# Nanobody mutations against ribosomal protein uS10

The target is small ribosomal subunit protein uS10.

Target sequence: MTQSARIKLTSTSLPKLDGVCTEILGIGKKTGVRVKGPTPLPVKRLNVVTRKSPCGNGTETYEKWEMRMHRRIIDLNADDKAIRQLMRLKIPDDVYIELSLK

Starting nanobody, numbered sequentially along the chain: QVKLQESGGGLVQPGGSLRLSCASSVPIIIFKELGWYRQAPGKQRELVAGITDDGSTNYADSVKGRFTISRDDAKNTVFLQMNSLTTEDTAVYYCNAYLDWRNTSQDYWGQGTQVTVSS

The predicted pose of the binder on its target:
Amino acid sequence: MTQSARIKLTSTSLPKLDGVCTEILGIGKKTGVRVKGPTPLPVKRLNVVTRKSPCGNGTETYEKWEMRMHRRIIDLNADDKAIRQLMRLKIPDDVYIELSLK
Amino acid sequence: QVKLQESGGGLVQPGGSLRLSCASSVPIIIFKELGWYRQAPGKQRELVAGITDDGSTNYADSVKGRFTISRDDAKNTVFLQMNSLTTEDTAVYYCNAYLDWRNTSQDYWGQGTQVTVSS
């Protein structure tokens, strides 16, 4: 029985993102399943607008910040052993992980 | 695609038994909860039985003591043993699987199997 799973990872932290990707690749090696990726996706740039302290004359000023959201795709043939290790994976809070079953 | 295929439905007399099966195209250990729902004509779909990844079960009051949900992780199959059936159990029965992992929550449904209890 061959199963396919796609994992999409998103983070503002490249070291943490790459670390999680390395752990997923390690699961593939340990369990003998085929793994494709990590495939980088275009960086998603988010503008965050915050209001600076208003000056006393009623003029408002704003500050723009750019968040860089780095994204990766990993595909693997998920068998029971791979899934069990994947479910036990420790993931940093600032790494967003979505799972899509094919 | 995740596919859930129900089987085992059919026509049975009151007091009879049926065993429903739901085969999954993916390992069922990935799901936080698996379950059976039913929908009788003109009624809303209702939970019949659920089983969690740790083996805990939950049953609708109307089926407690008569129905038993179980799972076979090696065969990727969920079962519903239905005993002491009455005409009130007539419905389409749906298999449900609930994925809940990190940033993904999603339900998967089978197409349903008809159970008819009639004398």
């Amino acid at each position: 029985m061959t199963q396919s799973a796609r994992i999409k990872l998103t983070s503002t932290s490249l070291p943490k993102l790459d670390g999680v990707c390395t752990e997923i690749l390690g699961i593939g090696k340990k369990t003998g399943v085929r793994v494709k990726g990590p495939t980088p996706l275009p960086v998603k740039r988010l503008n965050v607008v915050t209001r600076k302290s208003p000056c006393g004359n009623g003029t408002e000023t704003y500050e723009k910040w750019e968040m860089r959201m780095h994204r990766r795709i990993i595909d693997l043939n998920a068998d029971d052993k791979a899934i069990r290790q994947l479910m036990r994976l420790k993931i940093p809070d600032d790494v967003y992980i979505e799972l899509s079953l094919k | 695609q995740v596919k859930l295929q129900e089987s085992g439905g059919g026509l049975v007399q009151p007091g009879g038994s049926l065993r429903l099966s739901c085969a999954s195209s993916v390992p069922i250990i990935i799901f936080k909860e698996l379950g059976w729902y039913r929908q009788a004509p003109g009624k809303q779909r209702e939970l019949v039985a659920g089983i969690t990844d740790d083996g805990s079960t939950n049953y609708a009051d109307s089926v407690k003591g008569r129905f038993t949900i179980s799972r076979d992780d090696a065969k990727n199959t969920v079962f519903l043993q239905m005993n002491s059936l009455t005409t009130e159990d007539t419905a389409v029965y749906y298999c449900n699987a609930y994925l809940d992992w990190r940033n993904t929550s999603q339900d998967y449904w089978g197409q349903g199997t008809q159970v008819t209890v009639s004398s």

All structures and binding effects described here are computed, not measured.

## Design 1

Q: What do F31W in CDR1 and Y108H in CDR3 do together?

A: The pair is predicted to be harmless, with no real gain, so the parent sequence stays. Trp31 rests against target Leu101 as Phe31 does, suggesting that either ring fits. His108 gives up Tyr108's faint contact with that leucine, and binder Ile30 loses touch with target Leu99.

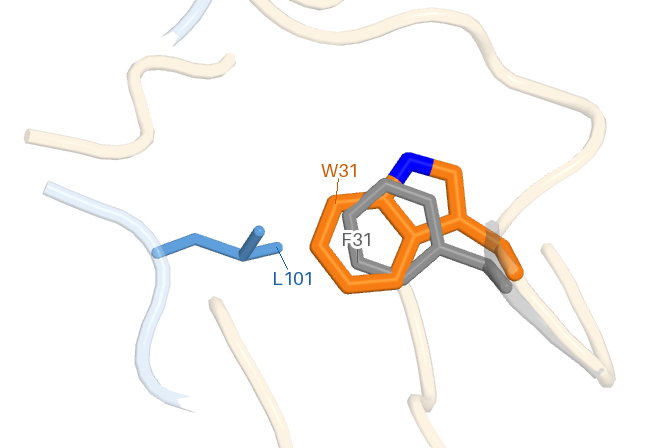
F31W beside target Leu101, with the old side chain gray, the new one orange and target residues blue. In every panel, a dashed line is a polar contact in that particular model; the discussion ignores those that don't recur across predictions.

## Design 2

Q: How does F31Y fare alongside L99F in CDR3?

A: The combination is predicted to be harmful and is dropped. In the parent, Phe31 meets target Leu101 and binder Leu99 meets target Leu99. The variant has no reliable placement. An added hydroxyl or a bulkier ring may disturb this nonpolar patch, but neither mutation is isolated.

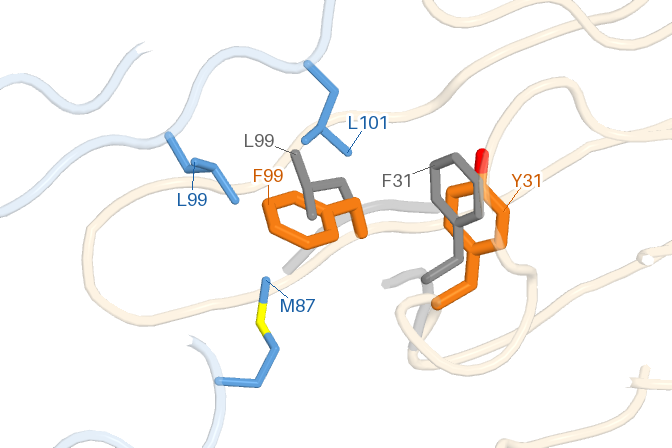
L99F and F31Y near target Met87, Leu99 and Leu101.

## Design 3

Q: What follows from N103F in CDR3?

A: It is predicted to be harmful, so Asn103 stays. The asparagine lies against target Tyr96 and Ile97, pairs backbone to backbone with Ile97, and makes a further hydrogen bond to that backbone. Phenylalanine's side chain cannot hydrogen-bond this way, which may explain why the binder's position becomes uncertain.

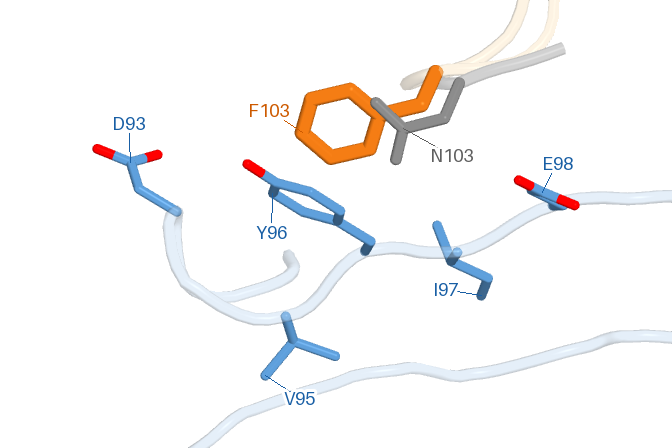
N103F beside target Tyr96, Ile97 and Glu98.

## Design 4

Q: What happens with L99P?

A: Proline is predicted to be harmful and is not kept. The parent's contact between binder Leu99 and target Leu99 gives way to an uncertain complex. Proline has less reach and restricts the backbone, so it may reshape CDR3.

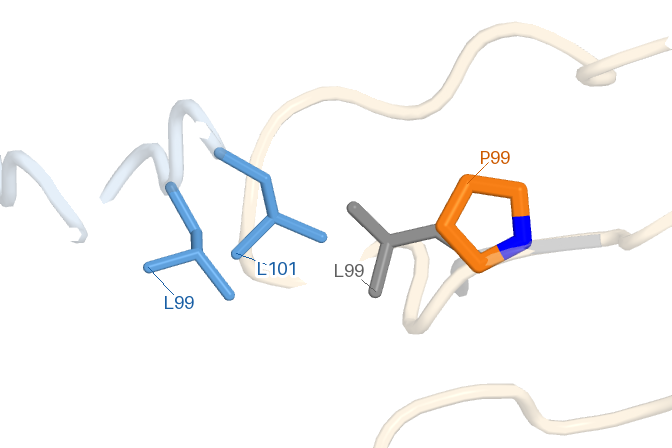
L99P overlaid on the parent's pose, near target Leu99 and Leu101.

## Design 5

Q: How does I30S in CDR1 affect the design?

A: The predicted effect is harmful, and the parent sequence stands. Ile30 nestles among target Ile83, Leu99 and Leu101, whereas the serine variant finds no clear binding position. A small polar side chain probably leaves this hydrophobic patch poorly covered.

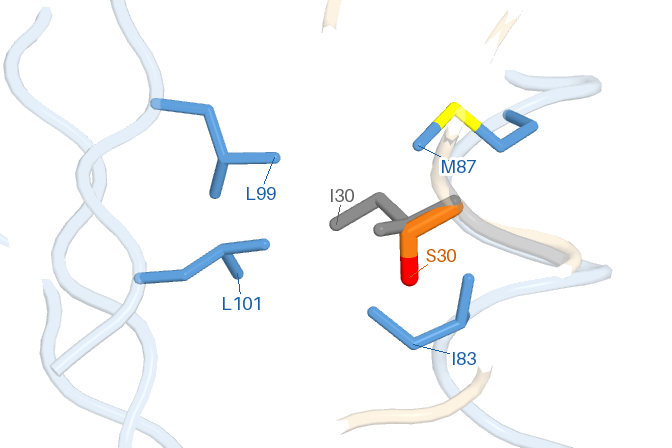
I30S among target Ile83, Met87, Leu99 and Leu101.

## Design 6

Q: What does W101F in CDR3 do?

A: This swap is predicted to be harmful, so Trp101 remains. Its indole spans target Leu86, Met87, Ile97 and Leu99, bridging helix and strand. With phenylalanine the binder cannot be placed dependably, perhaps because the smaller ring underfills that space.

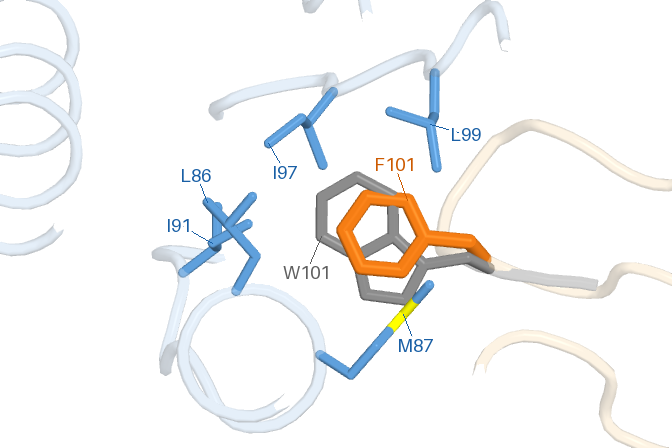
W101F among target Leu86, Met87, Ile97 and Leu99.

## Design 7

Q: What is the effect of T104D in CDR3?

A: Aspartate is predicted to be harmful and is discarded. Thr104 hydrogen-bonds to the backbone of target Leu99, while the variant's arrangement is unresolved. The loss of threonine's hydroxyl is a plausible cause.

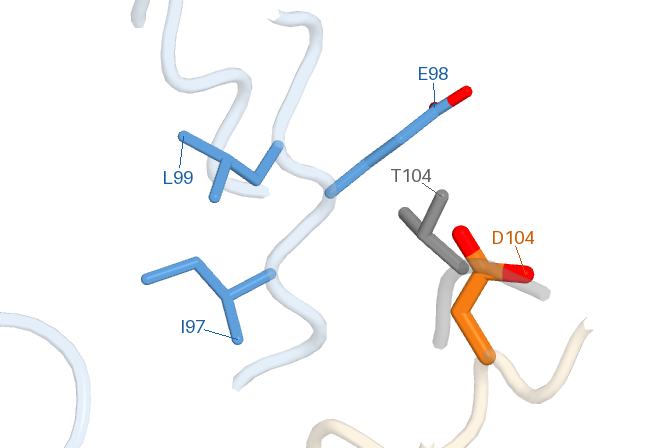
T104D beside target Ile97, Glu98 and Leu99.

## Design 8

Q: How do I29L and I30F fare together?

A: They are predicted to be helpful, and this design becomes the parent sequence. Leu29 keeps Ile29's contacts with target Asp80, Ile83 and Arg84. Phe30 retains Ile83, Leu99 and Leu101 on the target and also reaches Gln3, Ala5 and Met87. The ring may fill the patch better, though this design cannot separate the two mutations.

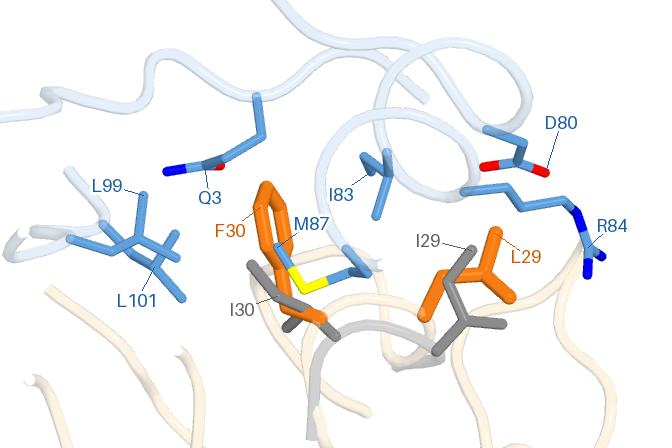
I30F and I29L near target Gln3, Asp80, Ile83, Arg84, Met87, Leu99 and Leu101.

## Design 9

Q: What comes of F30I with E33D, both in CDR1?

A: The pair is predicted to be very harmful and is set aside, with no credible complex emerging. Isoleucine replaces the broadly packed Phe30 ring, which may matter. Binder Glu33 has no stable target contact, but shortening it could still affect the loop.

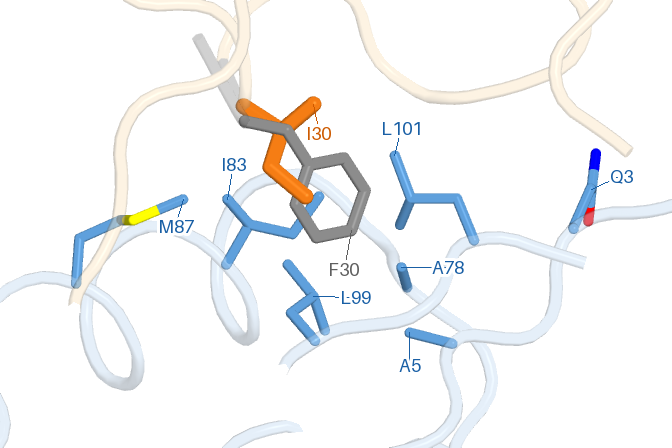
F30I near target Gln3, Ala5, Ile83, Met87, Leu99 and Leu101.

## Design 10

Q: What does L29F do?

A: Strongly harmful is the prediction, so Leu29 stays. It lies along target Asp80, Ile83 and Arg84, and the phenylalanine variant has no settled position. Since isoleucine also fits here, this helical surface may suit a branched aliphatic side chain better than a ring.

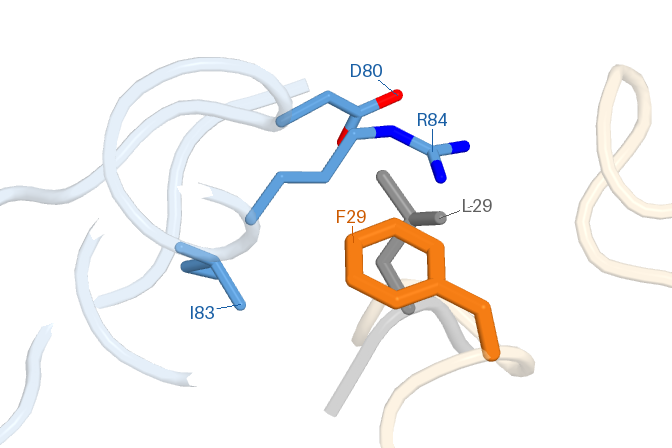
L29F beside target Asp80, Ile83 and Arg84.

## Design 11

Q: How does the pairing of L29E and N103V fare?

A: It is predicted to be very harmful, and the parent sequence is retained. Glu29 would bring negative charge near target Asp80, albeit also near Arg84. Val103 lacks the amide that Asn103 offers at target Ile97. Either could explain why the variant cannot be reliably positioned.

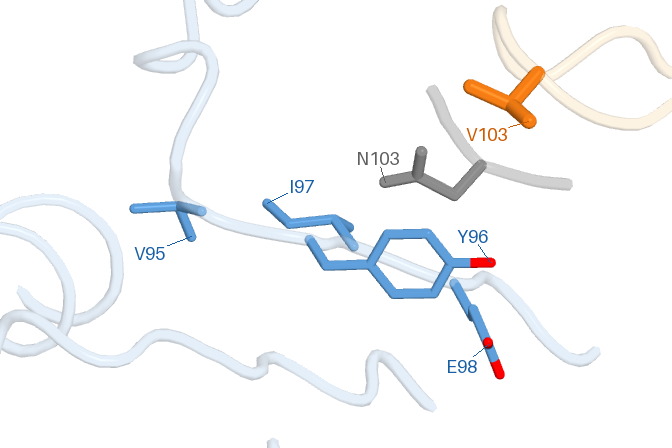
N103V overlaid on the parent's pose, beside target Tyr96, Ile97 and Glu98.

## Design 12

Q: What happens with T104G?

A: Glycine is predicted to be severely harmful, so Thr104 remains. Its hydrogen bond to the backbone of target Leu99 gives way to an ill-defined complex. Like aspartate, glycine lacks the hydroxyl, and it may also loosen the loop.

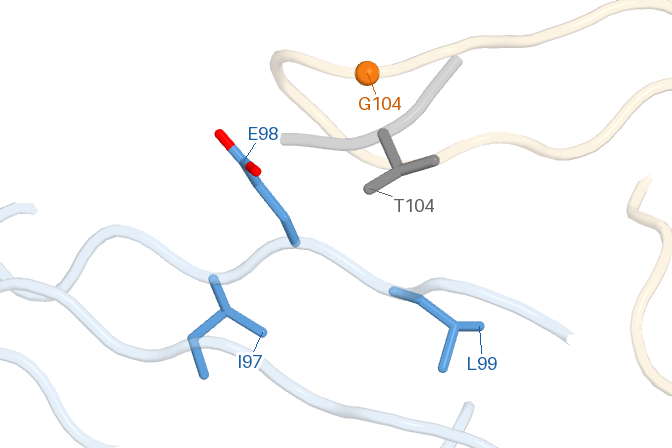
T104G overlaid on the parent's pose, beside target Ile97, Glu98 and Leu99.

## Design 13

Q: What is the effect of R102L in CDR3?

A: The mutation is predicted to be harmless but no improvement, and is not adopted. Leu102 touches target Ile91 and Ile97 as Arg102 does, so positive charge seems dispensable. Binder Trp101 gains target Leu89, while Leu29 loses target Ile83 and Asn103 loses its backbone pairing with target Ile97.

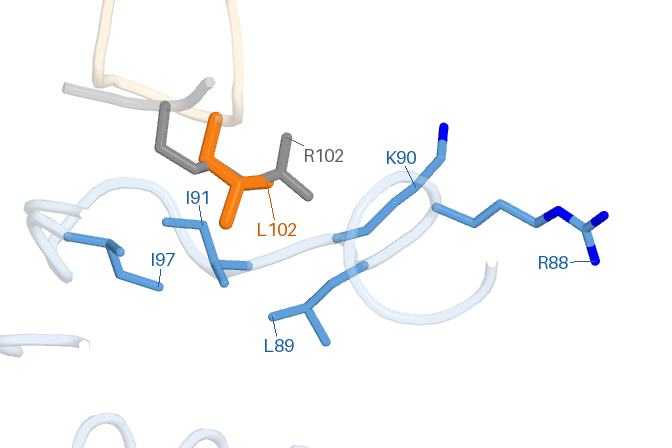
R102L near target Leu89, Lys90, Ile91 and Ile97.

## Design 14

Q: What does D54S in CDR2 do?

A: It is predicted to be helpful and joins the parent sequence. The mutation removes a negative charge, but neither Asp54 nor Ser54 touches the target consistently, so the contacts do not explain the gain.

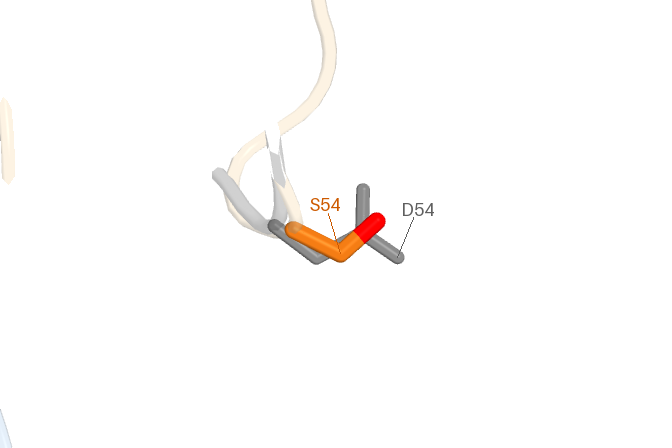
D54S, with no target residue close enough to be drawn.

## Design 15

Q: How do F30L and T104V fare together?

A: The prediction is that they are very harmful, and neither is kept. Leu30 removes the ring that covers the target's hydrophobic patch. Val104 keeps threonine's shape but lacks its hydroxyl at the backbone of target Leu99. The variant's placement is unclear, and both losses may contribute.

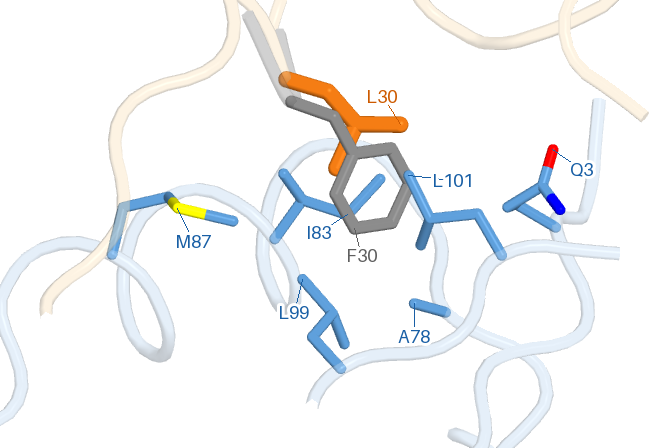
F30L near target Gln3, Ile83, Met87, Leu99 and Leu101.

## Design 16

Q: What follows from R102H?

A: Histidine is predicted to be very helpful, giving a new parent sequence. In the preceding parent, Arg102 hydrogen-bonds to the backbones of target Leu89 and Ile91. His102 keeps the Leu89 bond and the packing against Ile91 and Ile97, while binder Trp101 gains target Ile7 and Leu89. A compact polar ring may hold this loop while letting the tryptophan settle in.

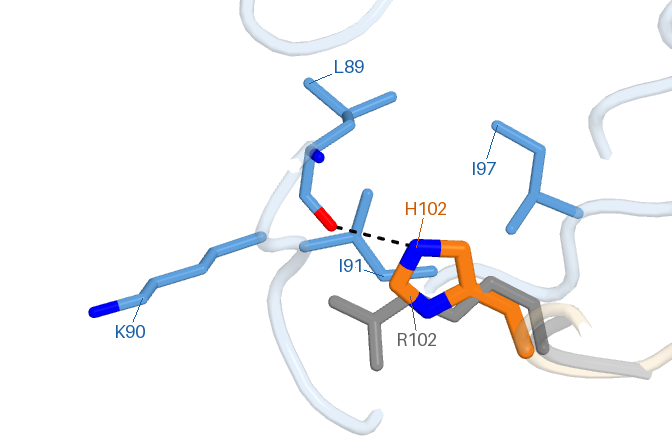
R102H near target Leu89, Lys90, Ile91 and Ile97.

## Design 17

Q: What do F30I and H102Y do together?

A: They are predicted to be very harmful, so the parent sequence stands. Ile30 keeps most of Phe30's contacts but loses target Gln3. Tyr102 preserves His102's interactions and also presses on target Leu89, and Leu29 regains target Ile83. However, Trp101 loses target Ile7 and Leu89. The larger tyrosine may crowd it, though neither mutation is isolated.

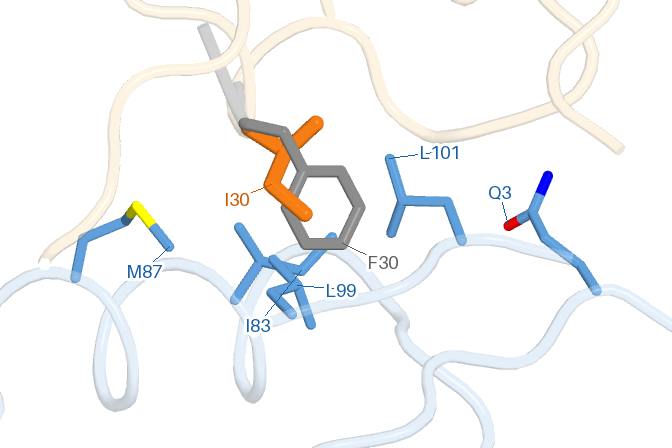
F30I near target Gln3, Ile83, Met87, Leu99 and Leu101.

## Design 18

Q: What does F30L do alone?

A: On its own it is predicted to be harmful, and Phe30 stays. Leu30 still touches target Ile83 and Leu101 but no longer reaches Gln3, Met87 or Leu99. This suggests that the ring's breadth matters beyond hydrophobicity alone.

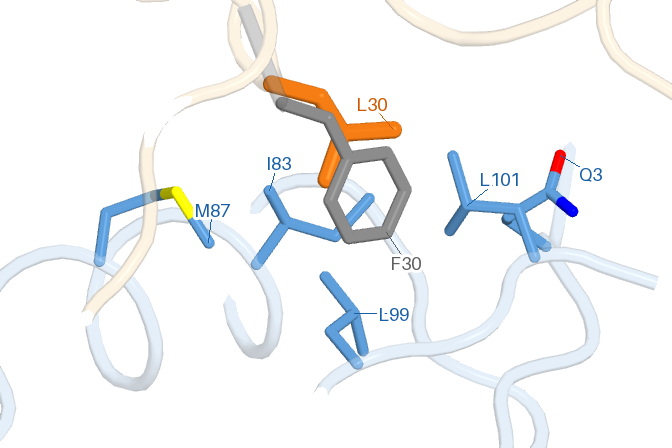
F30L among target Gln3, Ile83, Met87, Leu99 and Leu101.

## What this target wants from a binder

Design 16 is the best overall, carrying I29L, I30F, D54S and R102H. It is predicted to be far better than the start, with moderate confidence in its interface.

Final sequence: QVKLQESGGGLVQPGGSLRLSCASSVPILFFKELGWYRQAPGKQRELVAGITDSGSTNYADSVKGRFTISRDDAKNTVFLQMNSLTTEDTAVYYCNAYLDWHNTSQDYWGQGTQVTVSS

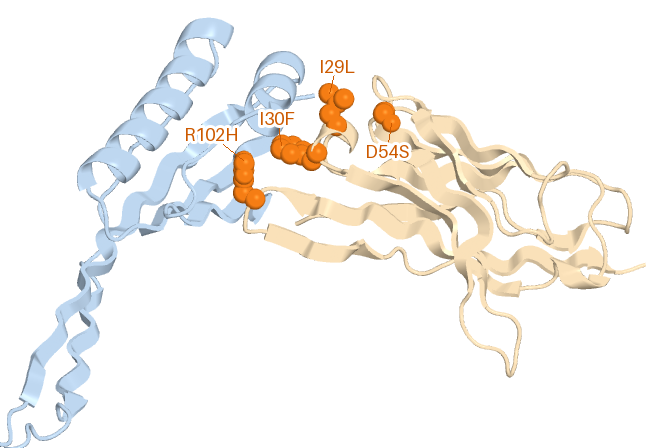
The final complex, with the target pale blue, the binder pale orange and side chains that differ from the start as orange spheres.

The predictions favor covering the hydrophobic surface between the target's helix (Ile83, Leu86, Met87) and strand (Ile97, Leu99, Leu101) with binder Phe30 and Trp101. Around them, they favor an aliphatic residue at binder position 29 against the helix, and leucine at binder position 99.

They also favor polar CDR3 residues that meet the target's backbone: His102 at Leu89, Asn103 at Ile97 and Thr104 at Leu99. Ser54 is preferred for reasons the contacts leave open.

In the binder, the predictions argue against smaller side chains at 30 or 101, phenylalanine at 29, proline at 99, and giving up the amide at 103 or the hydroxyl at 104.